# Reshaping a nanobody against a C_GCAxxG_C_C family protein

The target is a C_GCAxxG_C_C family protein from Eubacteriales, possibly a single domain of it. The site is a helical stretch with nearby loops, and the binder is a nanobody, numbered sequentially along its chain.

Target sequence: MNREQAARKKHNSGYSCASAVYSAFNDVVSGTSPIPRSEDGKCGAVLAAEKVLRQLGYNSQAFDQQFVRQFGSLKCDELRRARYSCNDLVGVAADFAAKTINN

Starting nanobody: QVQLVESGGGLVQAGGSLRLSCAASGFISGFKIIAWYRQAPGKEREWVAAIRNSEDEIKYADSVKGRFTISRDNAKNTVYLQMNSLKPEDTAVYYCYVFSTREYWGQGTQVTVSA

Computed backbone of the complex, before any changes:
Amino acid sequence: MNREQAARKKHNSGYSCASAVYSAFNDVVSGTSPIPRSEDGKCGAVLAAEKVLRQLGYNSQAFDQQFVRQFGSLKCDELRRARYSCNDLVGVAADFAAKTINN
Amino acid sequence: QVQLVESGGGLVQAGGSLRLSCAASGFISGFKIIAWYRQAPGKEREWVAAIRNSEDEIKYADSVKGRFTISRDNAKNTVYLQMNSLKPEDTAVYYCYVFSTREYWGQGTQVTVSA
Repeated sequence: MNREQAARKKHNSGYSCASAVYSAFNDVVSGTSPIPRSEDGKCGAVLAAEKVLRQLGYNSQAFDQQFVRQFGSLKCDELRRARYSCNDLVGVAADFAAKTINN
Repeated sequence: QVQLVESGGGLVQAGGSLRLSCAASGFISGFKIIAWYRQAPGKEREWVAAIRNSEDEIKYADSVKGRFTISRDNAKNTVYLQMNSLKPEDTAVYYCYVFSTREYWGQGTQVTVSA
């Protein structure tokens, strides 16, 4: 099961957006650090993906740029106004983080 | 409980050099990731350089490649960032970061590069 499928499945089973994305990388990130709550209004899926990349030593700038190209924003309120589903945000965030690690 | 203390920041002219130090209260050889981040006024914190301990792999942001060098001294529990050929764009607060099972951040040290 790839990272996107794992994150979507966890989200569908009741995980928050942030927890679903972060836990999709449990095999490579092994921390008990709390998932941060939104600062600057950033989407929880984005914050979790950035945390994964930080904890694996990767620059998250490419992830952020790719996410903005796909959805137009990193901000929760703007994404909600555009009516994107939270499950899609979760899945794509996990996918883009995985692609950043594999590059 | 790991504490990180940065030092070595200051005011320097463009083209100059500074060496930042980050003293850790715990063994840095036991951390998975050791990194430097920076934050300029009005901008988000950005990744600068990292050491991935398990692979002894060092990576740099494109904007600093060839100018900055991250290193560590395990005997002194200290992480360094050697910054050469400094540019005004490098002006920022620089933060030391380590990760093991928890994330730890230092308080930051100001670097100001004048034209």

The target's helical stretch presents Lys51, Arg54, Gln55 and Leu56. Its loops supply Val29 through Ser33, Lys42, and Gly57 through Asn59. All structures and binding outcomes here come from computation, not measurement. Each mutant is built on the current lead, initially the starting nanobody, and compared with it.

## R102E

Does R102E damage predicted binding? It doesn't; binding improves, and this mutant becomes the current lead. Arg102 in CDR3 only grazes the target's Thr32, whereas glutamate hydrogen-bonds to Thr32 and Ser33. A carboxylate is a good acceptor, which probably suits this hydroxyl-bearing loop.

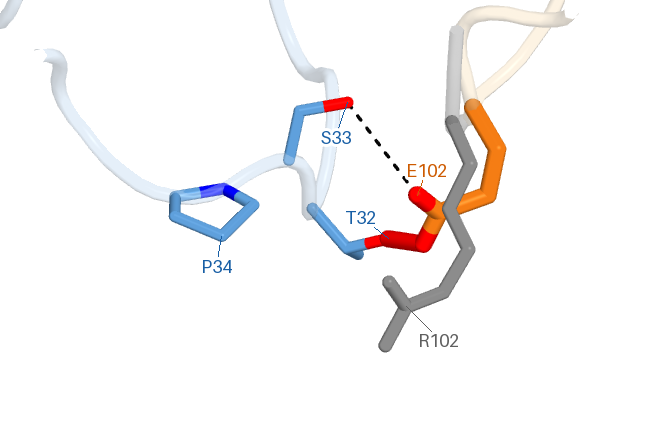
R102E beside the target's Thr32, Ser33 and Pro34, with the old side chain gray, the new one orange and target residues blue. Only one of the repeated predictions is pictured each time, with dashes for its possible hydrogen bonds; the description keeps to bonds found in a majority of the models.

## I33L + R52K + Y97F

Will I33L + R52K + Y97F let the binder engage the target more strongly? No, far less strongly in the prediction, which finds no reliable pose. In the current lead, Ile33 in CDR1 rests against the target's Gln55, Leu56 and Gly57. Arg52 in CDR2 hydrogen-bonds to the target's Tyr58 and Leu56 backbone, and Tyr97 in CDR3 lies against its Arg54. These conservative changes alter branching, shrink a donor group and remove a hydroxyl, but their effects cannot be separated.

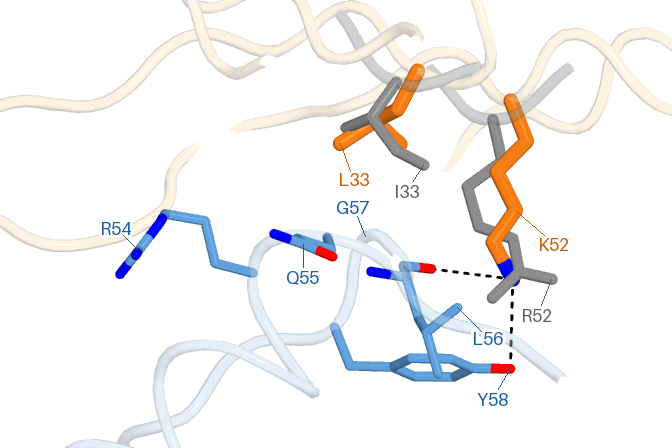
I33L and R52K with target residues Arg54 through Tyr58.

## F99T + T101H

How does predicted affinity respond to F99T + T101H? It falls steeply, and the binder's placement becomes uncertain. In CDR3, Phe99 covers the target's Gln55, while Thr101 brushes its Gly31 and Thr32. Losing the first ring, adding the second, or both could be responsible.

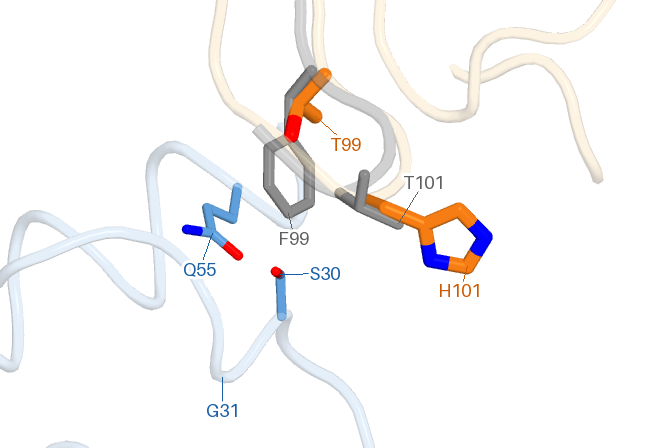
F99T and T101H near the target's Ser30, Gly31 and Gln55.

## Y97D

Does Y97D harm modelled binding? It does, severely, leaving no credible pose. Aspartate might seem a natural partner for the target's Arg54, but it is short and lacks the broad face that Tyr97 lays against that arginine. Packing may matter more here than opposite charge.

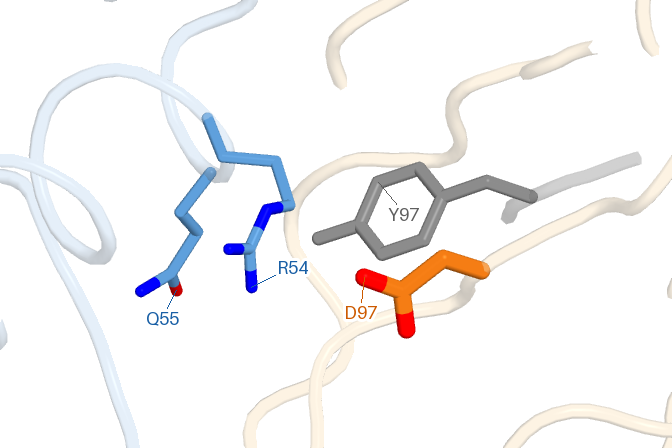
Y97D beside the target's Arg54 and Gln55.

## I33V + S100T

Is I33V + S100T expected to strengthen binding? Yes, greatly, and this mutant becomes the current lead. Val33 keeps isoleucine's contacts with the target's Leu56 and Gly57 but gives up Gln55. Neither serine nor threonine at CDR3 position 100 touches the target consistently. Valine may fit more comfortably, or threonine may steady the loop, but the contacts do not explain the gain.

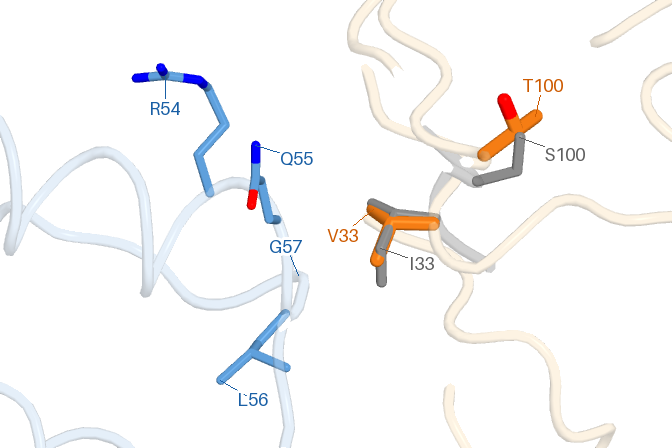
I33V and S100T with target residues Arg54 through Gly57.

## R52K + E103S

What happens to predicted affinity with R52K + E103S? It drops sharply, with no dependable pose. Arg52 hydrogen-bonds to the target's Leu56 backbone and rests on Tyr58, while Glu103 in CDR3 forms a salt bridge with its Arg54 and touches Gln55. Lysine lacks arginine's flat donor group, and serine lacks glutamate's charge and reach, so either change could hurt.

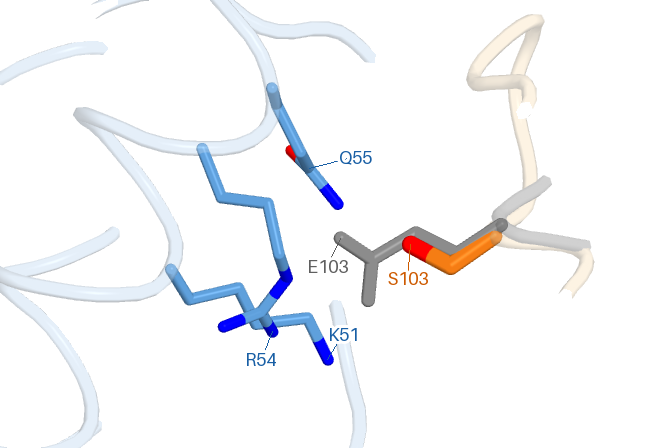
E103S near the target's Lys51, Arg54 and Gln55, with the mutant laid onto the earlier design's pose.

## Y97D + F99Y + E103P

Does Y97D + F99Y + E103P impair computed binding? It does; binding suffers badly, and no convincing complex emerges. The changes affect Tyr97 and Glu103, both partners of the target's Arg54, and Phe99, which covers its Gln55. Proline also removes a charge and constrains the backbone. Since Y97D alone is so damaging in an earlier lead, this says little about the other changes.

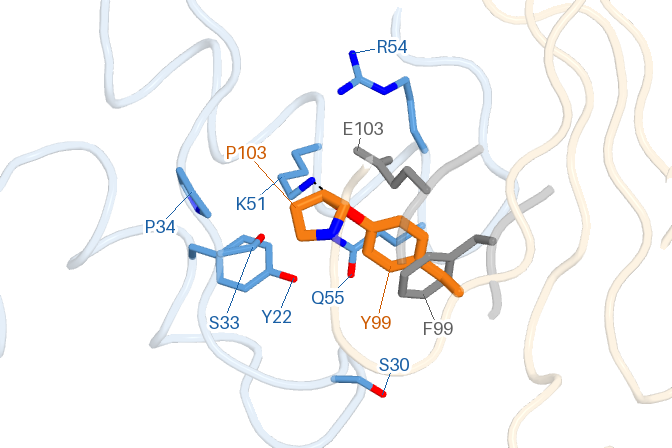
F99Y and E103P near the target's Ser30, Lys51, Arg54 and Gln55.

## V33R + Y97S + E103Q

Will V33R + Y97S + E103Q tighten the modelled interaction? No, it is far weaker, and the pose is unresolved. A long, charged arginine replaces compact Val33 beside the target's Leu56 and Gly57. Meanwhile, the target's Arg54 is offered neither a ring at binder position 97 nor a negative charge at 103. Any of these could contribute.

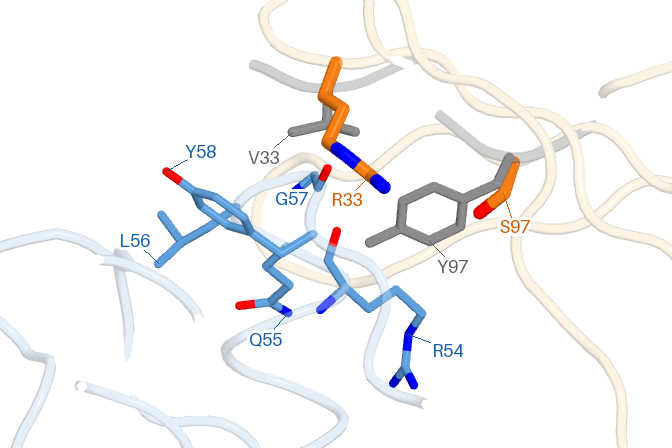
V33R and Y97S with target residues Arg54 through Tyr58, the mutant overlaid on the earlier design's pose.

## F99G

How does F99G affect predicted affinity? Affinity falls, although the binder still docks. Glycine cannot replace the phenyl ring against the target's Gln55, and may loosen CDR3. Other contacts shift too: the binder's Lys32 trades the target's Ser30 for its Val28 backbone, and Glu44 loses its salt bridge to the target's Lys42. Gains between binder Glu102 and target Ser33, and binder Glu103 and target Lys51, apparently do not compensate.

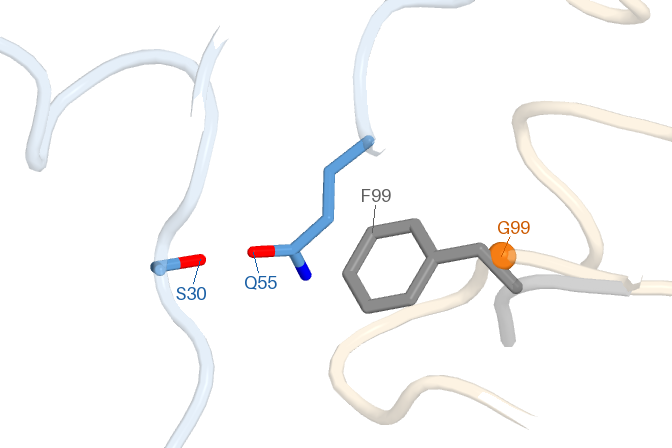
F99G near the target's Ser30 and Gln55.

## Y97Q

Is Y97Q predicted to damage binding? It is, heavily, and no trustworthy pose remains. Glutamine reaches farther than aspartate and can hydrogen-bond, but its flexible chain seems a poor substitute for tyrosine against the target's Arg54.

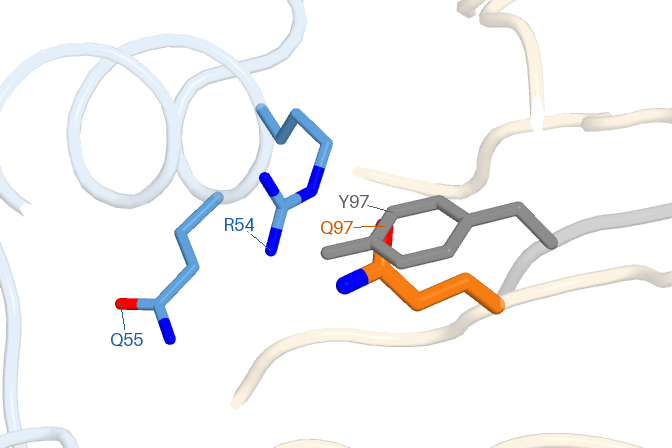
Y97Q next to the target's Arg54 and Gln55.

## Y97L

Should Y97L give a stronger grip on the target? No, the predicted grip is far weaker, with no settled placement. Leucine offers hydrophobic bulk but neither an aromatic face nor a hydroxyl. The target's Arg54 appears to need more than a greasy neighbor.

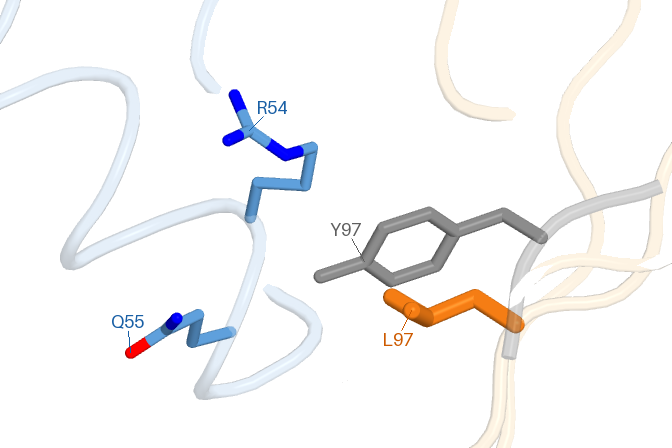
Y97L alongside the target's Arg54 and Gln55.

## Y97D in the Val33, Thr100 background

What does Y97D do to predicted affinity in this background? Affinity again plunges, and the pose is unreliable. The improved lead apparently still depends on Tyr97 lying against the target's Arg54.

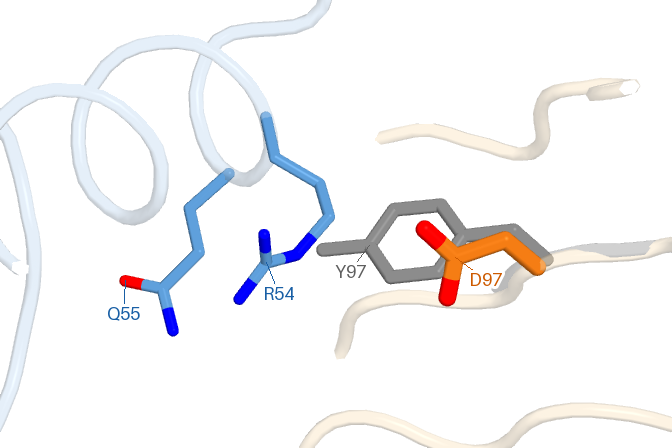
Y97D by the target's Arg54 and Gln55, with the mutant superimposed on the earlier design's pose.

## E103Y

Does E103Y weaken modelled binding? It does, drastically, leaving no well-defined complex. Tyrosine cannot make glutamate's salt bridge to the target's Arg54, and its bulk may crowd Gln55. This isolated change suggests that Glu103 matters in its own right.

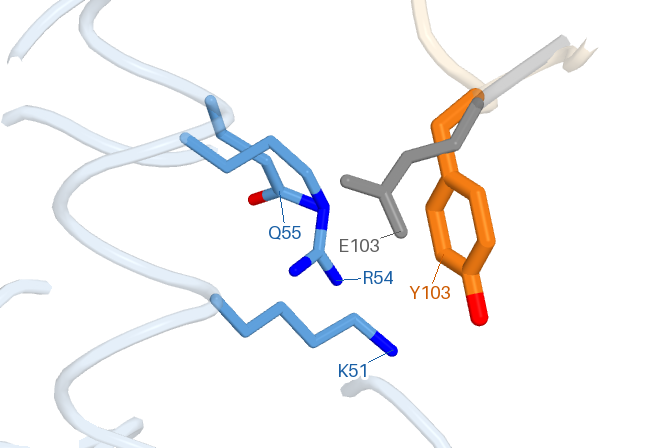
E103Y near the target's Lys51, Arg54 and Gln55, shown in the earlier design's pose.

## K32R + V33A + E103S

Will K32R + V33A + E103S increase predicted binding strength? No, it decreases greatly, and docking is uncertain. Lys32 in CDR1 hydrogen-bonds to the target's Ser30, and arginine keeps its charge in a different shape. Alanine offers the target's Leu56 and Gly57 less surface than valine, while serine cannot form a salt bridge with Arg54. That last loss is a plausible culprit, though not isolated here.

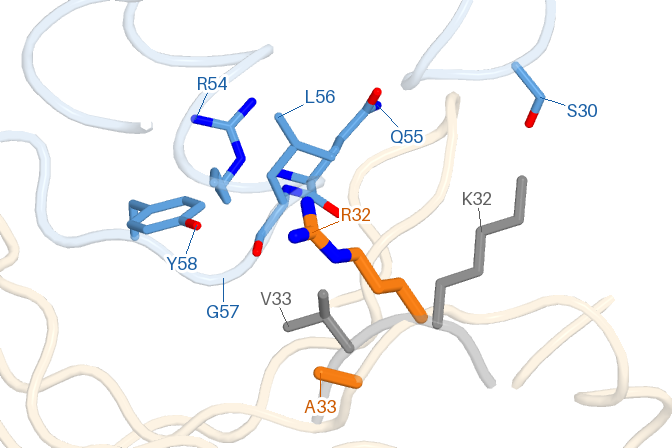
K32R and V33A near the target's Ser30, Leu56 and Gly57, placed on the earlier design's pose.

## T101Q

How does predicted affinity change with T101Q? It holds about steady, and the current lead stays. Thr101 only skims the target's Ser30, whereas Gln101 hydrogen-bonds to its Thr32 through the binder's backbone. The binder's Arg52 also gains contacts with the target's Leu56 and Tyr58. These additions bring no clear advantage, perhaps because they merely replace interactions with water.

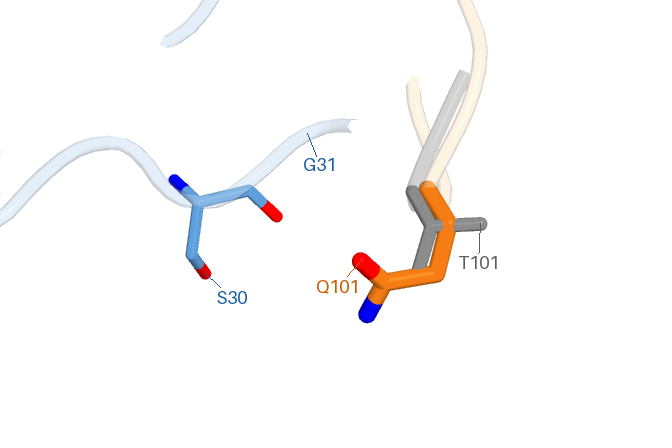
T101Q near the target's Ser30 and Gly31.

## G30S + D56N + F99Y

Does G30S + D56N + F99Y damage predicted binding? It doesn't; binding improves, and this mutant becomes the current lead. Binder positions 30 in CDR1 and 56 in CDR2 make no lasting target contact before or after. Tyr99 keeps a ring against the target's Gln55 and adds hydrogen bonding to its Ser30, backbone included, while the binder's Lys32 lets go of that serine. Binder Arg52 gains a hydrogen bond to target Tyr58, and binder Glu103 a salt bridge to target Lys51. The new hydroxyl is a plausible contributor, but the credit cannot be assigned to one change.

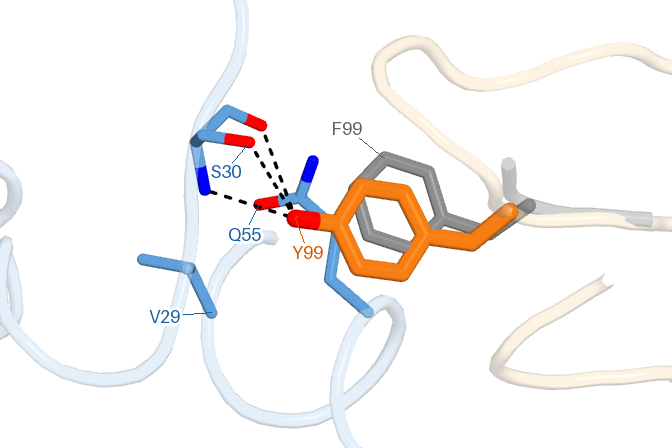
F99Y with the target's Val29, Ser30 and Gln55.

## What this target wants from a binder

The best design carries G30S + I33V + D56N + F99Y + S100T + R102E. It has a confidently modelled interface and is predicted to bind far better than the starting nanobody.

Final sequence: QVQLVESGGGLVQAGGSLRLSCAASGFISSFKVIAWYRQAPGKEREWVAAIRNSENEIKYADSVKGRFTISRDNAKNTVYLQMNSLKPEDTAVYYCYVYTTEEYWGQGTQVTVSA

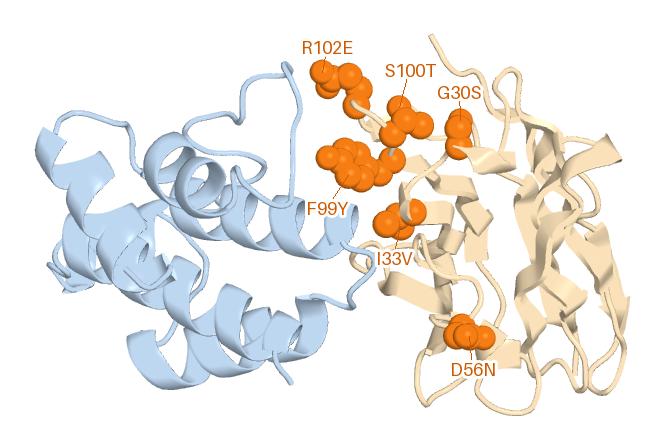
The final complex, with the target pale blue, the binder pale orange and side chains that differ from the start as orange spheres.

The predictions favor surrounding the target's Arg54 with aromatic packing and negative charge. Binder Tyr97 supplies the packing alongside framework Tyr37 and Trp105, while Glu103 pairs with the target's Arg54 and Lys51. They also favor an aromatic ring at binder position 99 over the target's Gln55, with tyrosine reaching its Ser30, and glutamate at 102 for its Thr32 and Ser33.

Along the target's Leu56 through Asn59, the favored design uses compact Val33, hydrogen-bonding Arg52 and framework Trp47, though the first two are never changed alone and the third is untested. Binder position 101 accepts threonine or glutamine. The predictions argue most clearly against replacing Tyr97 or Glu103, or stripping the ring from position 99.